# Mutating a minibinder against a bacterial ketopantoate reductase

The target, a bacterial ketopantoate reductase family protein: MKIAILGAGALGCAIGATLTEGGHETWLIDRSPEHVNAMRAHGLRVDDASGTRQVQVRATTRPDEAGVAEVVIVLVKSFHTDAAIRGAQALVGPETRVLSLQNGLGHEDILADAVGRERVLAGKTYVGGVLRGIGHIESGVVDTQA

The starting binder, 74 residues long: QDYLDRLLESDGDDVRLYKDKDGNYYAVDKDGKIIFKFPPDEFSEKDFLIIAIMYAAGIEAQPLDYRDNFEKFQ

The two are predicted to dock like this:
Amino acid sequence: MKIAILGAGALGCAIGATLTEGGHETWLIDRSPEHVNAMRAHGLRVDDASGTRQVQVRATTRPDEAGVAEVVIVLVKSFHTDAAIRGAQALVGPETRVLSLQNGLGHEDILADAVGRERVLAGKTYVGGVLRGIGHIESGVVDTQA
Amino acid sequence: QDYLDRLLESDGDDVRLYKDKDGNYYAVDKDGKIIFKFPPDEFSEKDFLIIAIMYAAGIEAQPLDYRDNFEKFQ
């Protein structure tokens, strides 16, 4: 399945690594050229209880490089949700589903207005992670420094 | 057919997907507990596949208008 993740923070990277390892064509879309370039050059470093591994994710700053996806997971900060999805319409086709992982009615309504209510999935996740650096996450932990 | 089972079998049999004779889709954990049930008349097979893939990645997902139409993981 082709999956695009809009926002490559700690959670976006953790989910993107899991989906990539599951054999899905997974794109991490993020505004940071440094983060994207690190992931393209060296893969995503993931540390967890089992050790350290590199996951060769697809990363870009440009939604049109990824193209239409079957699922778009929106993981940008809530203030940016409207601008992010409207700027990423290259990801959205007639069969695309857009998943909101941010709780609350405002985010779901923003996405419904942008892509059509029938395309929106409401989501909640148990995945945790911390961004340790450019192209580097620790998965399975809660960020206590928020 | 059973291509849904193949997608989740790549994760070491943590979740199994079933379709019953009435067309309901089930995700079942390794202990035999139903994680969710997805009725066919309200959702497409594609939506069920997406929801199952998201669950394997640690995400509970549901359509906006039907967010409480399936039994949650216990």

The site includes a hydrophobic patch (target Ile15, Leu19, Val71, Ile73, Leu99), a strand running from Val120 to Thr125, and the charged Arg97, Glu108 and Arg117. The binder lays a helix on the patch and pairs its own strand with the target's.

All structures and outcomes here come from computation, with no affinity measured. Each round mutates the working design, the best binder so far, and is compared with it.

## Round 1

Q: What do Gly58→Pro, Pro63→Glu and Leu64→Gln do? Gly58's backbone hydrogen-bonds to target Thr125, Pro63 rests on target Leu121, and Leu64 nestles among target Glu108, Arg117, Val120 and Ala122.

A: Predicted affinity is far lower, and no reliable pose emerges. Proline may distort the loop, while the polar replacements probably sacrifice hydrophobic packing.

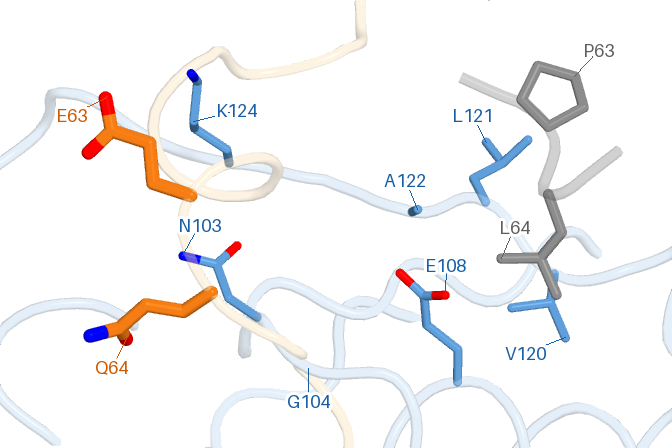
Leu64→Gln and Pro63→Glu overlaid on the earlier pose near target Glu108 and Leu121, with old side chains gray, new ones orange and target residues blue. Only one of the repeated predictions is pictured each time, with dashes for its possible hydrogen bonds; the text goes by what most predictions agree on, which may be fewer bonds.

## Round 2

Q: How about Val15→Leu and Gln62→Val? Val15 has no lasting target contact, and Gln62 pairs with target Ala122 through the backbone.

A: The pair is predicted to strengthen binding and joins the working design. Val62 keeps the pairing, and valine's preference for strands may steady it. Leu15 stays off the interface. Elsewhere, binder Arg67 gains a salt bridge to target Asp109, and binder Phe70 meets target Lys124.

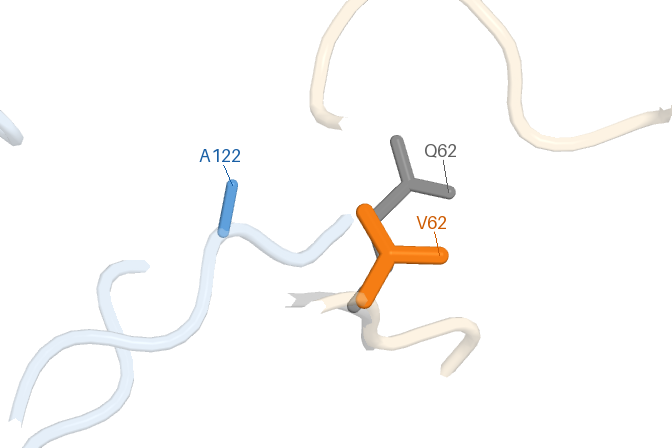
Gln62→Val beside target Ala122.

## Round 3

Q: What follows from Met54→Phe, Gly58→Trp and Leu64→Glu? Met54 lies against target Leu19 and Leu99, Gly58 bonds to target Thr125, and Leu64 both contacts and backbone-pairs with target Val120.

A: This is a much poorer predicted binder, with no trustworthy placement. The rings may crowd the interface, and Glu64 could repel target Glu108.

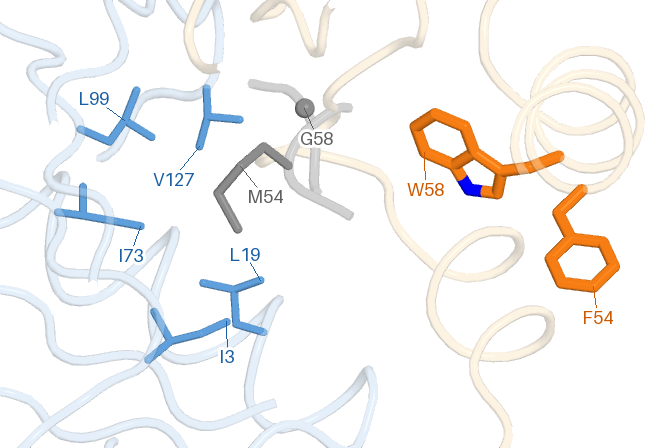
Met54→Phe and Gly58→Trp overlaid on the earlier pose near target Leu19, Leu99 and Val127.

## Round 4

Q: How do Asp47→Ser, Pro63→Ala and Arg67→Lys fare? Asp47 forms a salt bridge with target Arg97, Pro63 grazes target Val120 and Leu121, and Arg67 bridges to target Glu108 and Asp109.

A: They are predicted to be strongly deleterious, leaving the pose uncertain. Serine gives up a charge, alanine loosens the backbone and lysine lacks arginine's forked tip, so any could contribute.

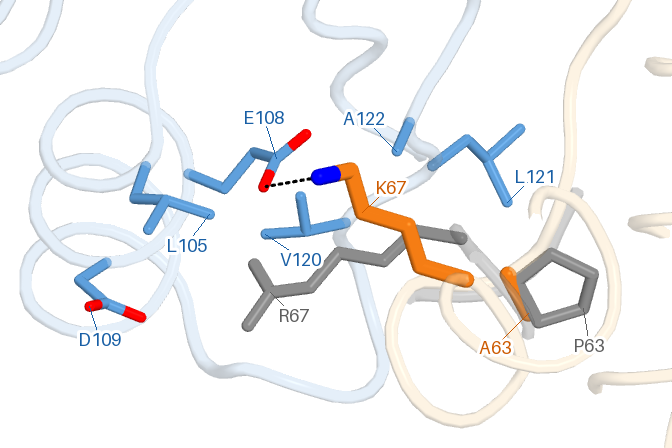
Arg67→Lys and Pro63→Ala near target Glu108, Asp109 and Leu121.

## Round 5

Q: What if Pro63→Glu and Leu64→Gln come with Arg67→Trp? The original residues meet target Leu121, Val120 and the Glu108/Asp109 pair, respectively.

A: Predicted affinity drops sharply, and the binder finds no dependable position. With Gly58 intact this time, the likely cause is lost packing and charge pairing at the strand's end.

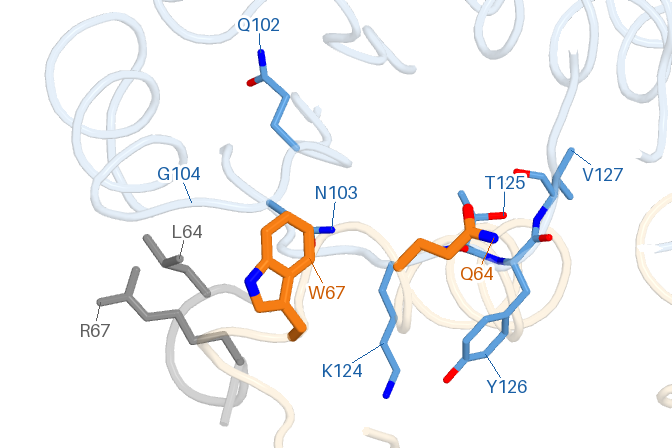
Leu64→Gln and Arg67→Trp overlaid on the earlier pose near target Asn103, Lys124 and Tyr126.

## Round 6

Q: What about Lys46→Glu, Ile50→Val and Ala61→Lys? Lys46 forms a salt bridge with target Glu95, Ile50 sits against target Met1, Val71 and Arg97, and Ala61 brushes target Leu99, Ala122 and Gly123.

A: The trio is predicted to weaken binding greatly, and no clear pose results. Lysine may not fit in alanine's space, valine may underfill its site, and Glu46 could repel target Glu95.

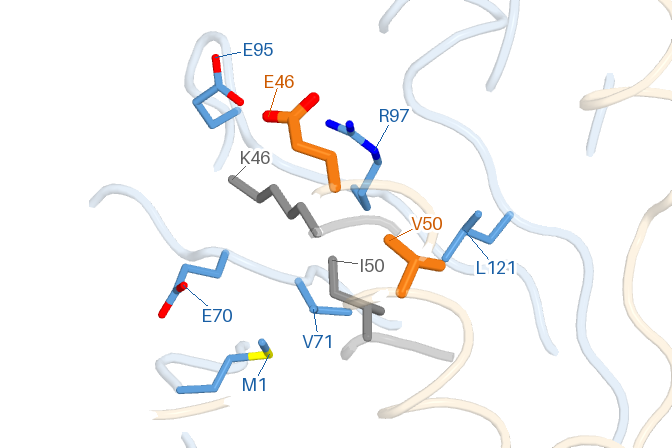
Ile50→Val and Lys46→Glu overlaid on the earlier pose near target Val71, Glu95 and Arg97.

## Round 7

Q: And Lys46→His, Ala61→Trp and Leu64→His? These replace the partners of target Glu95, Gly123 and Val120, respectively.

A: The variant is a far poorer predicted binder, with an unsettled pose. Bulk at position 61 is again a suspect, as is a polar replacement for Leu64.

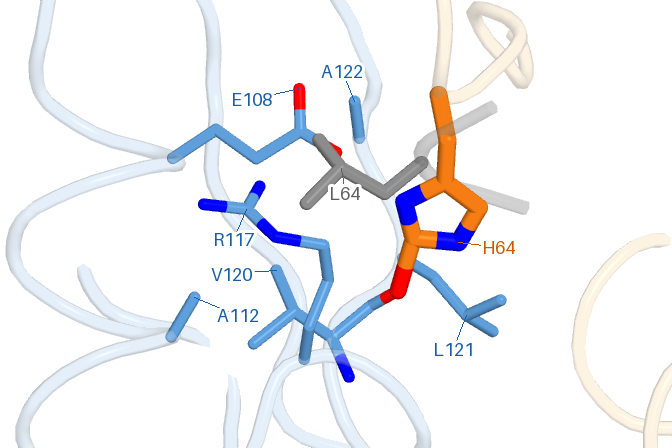
Leu64→His among target Glu108, Arg117 and Val120.

## Round 8

Q: What comes of Met54→Gln and Glu60→Asp? Met54 covers target Leu19 and Leu99, while Glu60 holds target Lys124 by backbone pairing and a salt bridge.

A: Predicted affinity is much lower, with no convincing complex. Glutamine would bury a polar amide in the hydrophobic patch, and aspartate generally suits strands poorly.

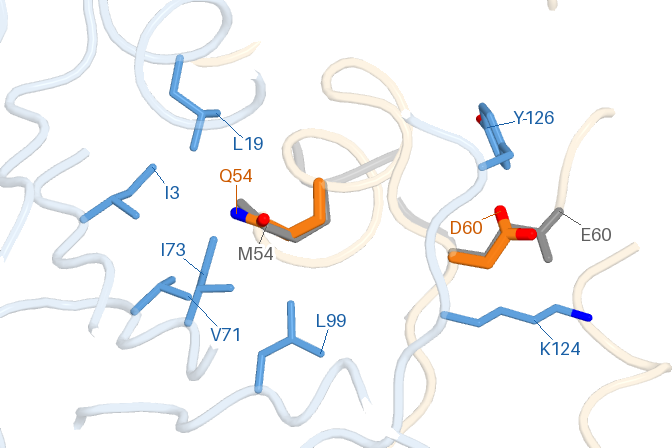
Glu60→Asp and Met54→Gln near target Lys124, Leu19 and Leu99.

## Round 9

Q: What happens with Leu49→Ile, Ala56→Leu and Glu60→Lys? The first two positions make no steady contact now, and Glu60 is the salt-bridge partner of target Lys124.

A: The set is predicted to be beneficial and is carried forward. Lys60 loses the salt bridge but keeps the backbone pairing, which suggests the bridge is dispensable. Ile49 stays clear, and Leu56 skims target Thr18. Binder Ile59 and Pro63 settle against target Leu99 and Leu121, so better seating may explain the gain.

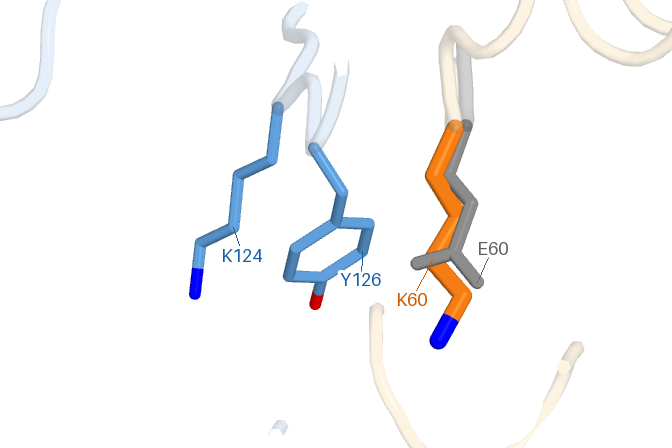
Glu60→Lys beside target Lys124 and Tyr126.

## Round 10

Q: How do Lys46→Tyr, Asp47→Tyr and Gly58→Leu play out? The old residues engage target Glu95, Arg97 and Thr125, respectively.

A: They are predicted to weaken binding severely, and the pose becomes unreliable. The helix gives up its charge pairing, and the loop at position 58 may need glycine's flexibility.

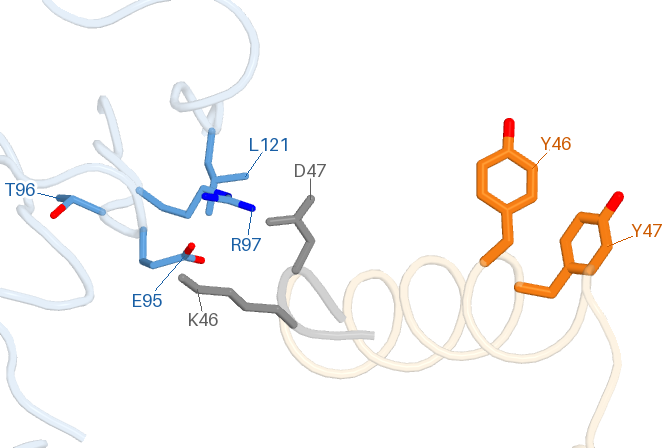
Lys46→Tyr and Asp47→Tyr overlaid on the earlier pose near target Glu95 and Arg97.

## Round 11

Q: What if Asp47→Tyr comes with Lys46→Asn and Phe70→His? Asp47 and Lys46 bridge to target Arg97 and Glu95, and Phe70 leans on target Lys124.

A: Predicted affinity is lower. Tyr47 hydrogen-bonds to target Arg97 and the backbone of target Glu118, but Asn46 and His70 lose their contacts. Lost charge pairing and ring packing probably outweigh the additions, including a bridge from binder Asp68 to target Arg117.

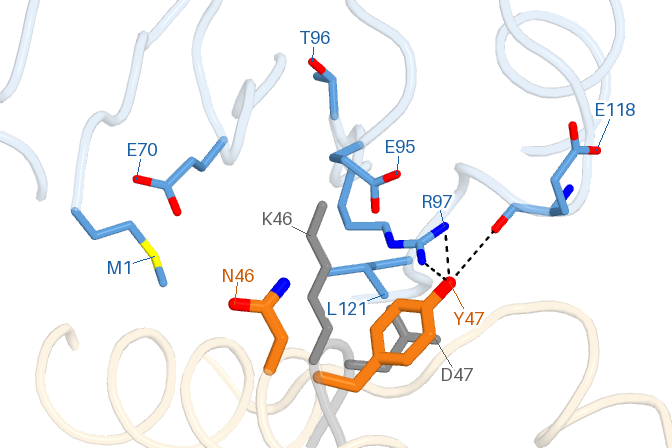
Asp47→Tyr and Lys46→Asn near target Glu95, Arg97 and Glu118.

## Round 12

Q: What do Pro39→Lys and Ile53→Val change? Pro39 is off the interface, and Ile53 touches target Met1 and His24.

A: They are predicted to be neutral and are not kept. Val53 reaches the same partners, so a smaller branched side chain seems sufficient. Lys39 makes no lasting contact.

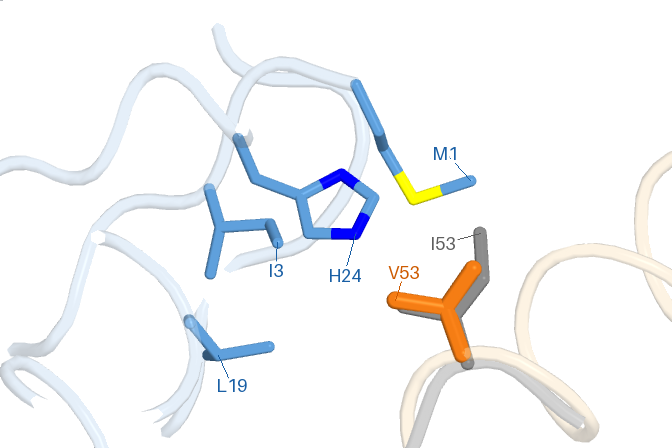
Ile53→Val against target Met1 and His24.

## Round 13

Q: How about Leu7→Phe and Asp11→Leu, where neither old residue steadily touches the target?

A: Predicted affinity is essentially unchanged, and the working design stays. Neither replacement engages the target, which probably explains why.

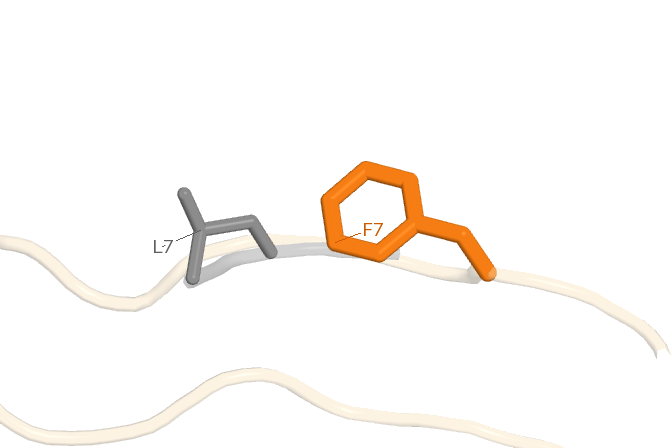
Leu7→Phe with the old binder overlaid on the new pose and no target residue close enough to draw.

## Round 14

Q: What if Asp11→Leu joins Lys46→Arg and Lys72→Asn? Only Lys46 has a steady partner, target Glu95, and it also lies near the like charge of target Arg97.

A: The result is predicted to be neutral and is set aside. Arg46 keeps a hydrogen bond to the backbone of target Glu95 but loses the salt bridge. Binder Tyr3 and Leu7 reach target Glu70 and Met1, while binder Ile50 leaves target Arg97. These shifts may cancel.

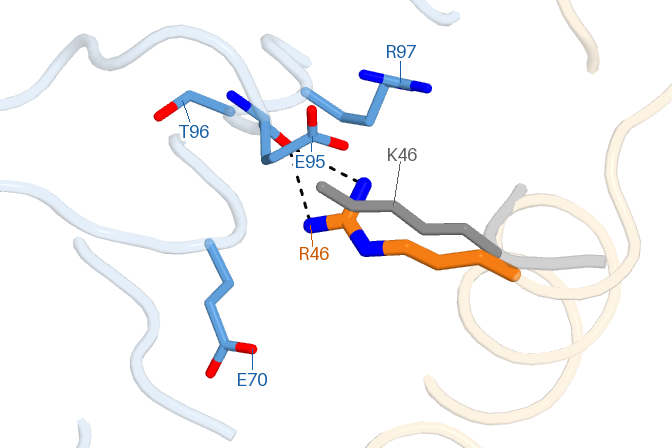
Lys46→Arg near target Glu95 and Arg97.

## Round 15

Q: What follows from Asp47→Met, Ala57→Ile and Ile59→Val? Asp47 bridges to target Arg97, Ala57 touches target Leu19, and Ile59 fits among target Ile15, Leu99 and Leu101.

A: This is a poorer predicted binder. Met47 lies against target Arg97 and Leu121, and Ile57 adds target Thr18, but Val59 retains only target Leu101. The missing charge at 47 and thinner packing at 59 are plausible costs.

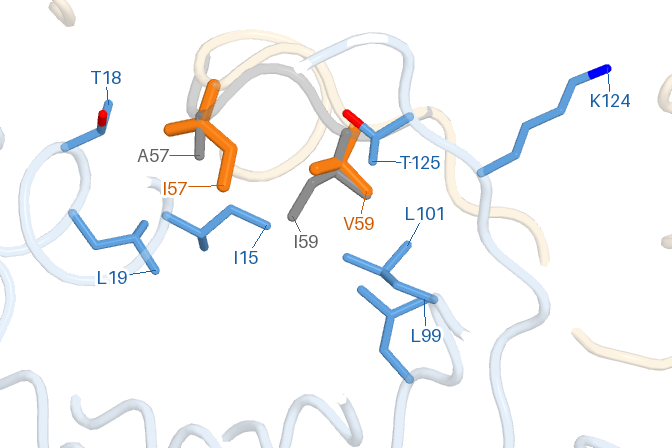
Ile59→Val and Ala57→Ile near target Ile15, Thr18, Leu19 and Leu101.

## Round 16

Q: How do Lys46→Gln, Tyr66→Asn and Asn69→Leu fare? Lys46 pairs with target Glu95 beside target Arg97, and the others have no lasting contact.

A: Predicted affinity is higher, and all three enter the working design. Gln46 merely grazes target Met1 and Glu70, Asn66 and Leu69 stay off the interface, and binder Asp65 now nestles against target Arg117. Relief of repulsion from target Arg97 could help, but Asn46 offered that too in round 11. The contacts leave this gain largely unexplained.

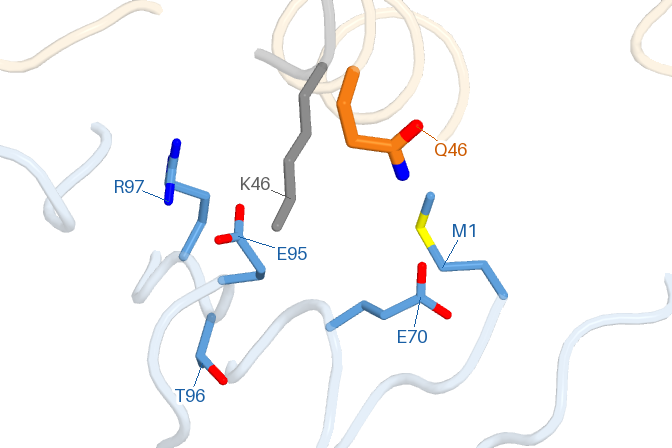
Lys46→Gln near target Met1, Glu70, Glu95 and Arg97.

## Round 17

Q: What about Lys60→Met and Phe70→Leu? Lys60 backbone-pairs with target Lys124, and Phe70 spans target Ala122, Gly123 and Lys124.

A: The pair is predicted to weaken binding and is dropped. Met60 keeps the pairing and adds target Tyr126, but Leu70 no longer reaches target Lys124. Losing the broad aromatic face is a plausible cause, in line with round 11.

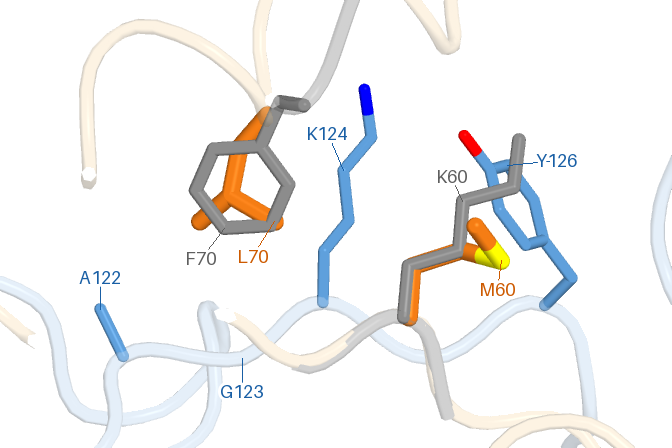
Phe70→Leu and Lys60→Met near target Ala122, Lys124 and Tyr126.

## What this target wants

The best design combines rounds 2, 9 and 16. It is a far better predicted binder than the start, with a confidently modelled interface.

Its sequence: QDYLDRLLESDGDDLRLYKDKDGNYYAVDKDGKIIFKFPPDEFSEQDFIIIAIMYLAGIKAVPLDNRDLFEKFQ

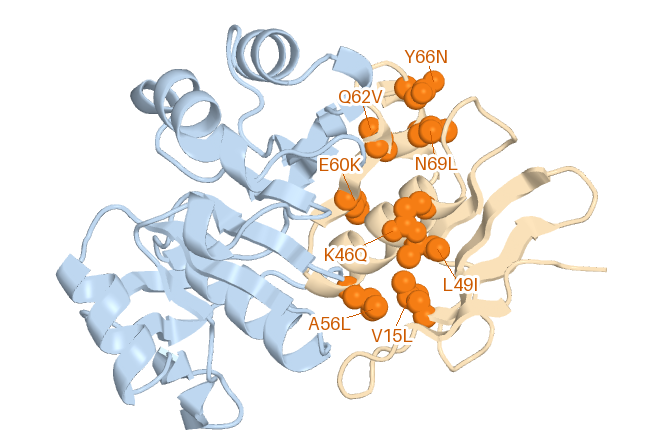
The final complex, with the target pale blue, the binder pale orange and side chains that differ from the start as orange spheres.

Mutations always came in groups, so each preference is an inference. The predictions favor hydrophobic, non-aromatic side chains on the helix and the start of the strand: binder Ile50, Met54 and Ile59 cover the patch around target Leu19, Val71 and Leu99, with isoleucine or valine at binder position 53.

They also favor an intact strand pairing, with binder Lys60, Val62 and Leu64 bonding through their backbones to target Lys124, Ala122 and Val120. On the binder, glycine at 58, a small residue at 61, proline at 63 and phenylalanine at 70 appear to support this arrangement.

Around the rim, the favored salt bridges join binder Asp47, Asp65 and Arg67 to target Arg97, Arg117 and Glu108. Those from binder positions 46 and 60 look expendable.

The predictions argue against bulk at binder positions 58 and 61, polar residues at 54 and 64, shortening Ile50 or Ile59, and removing the charge of Asp47.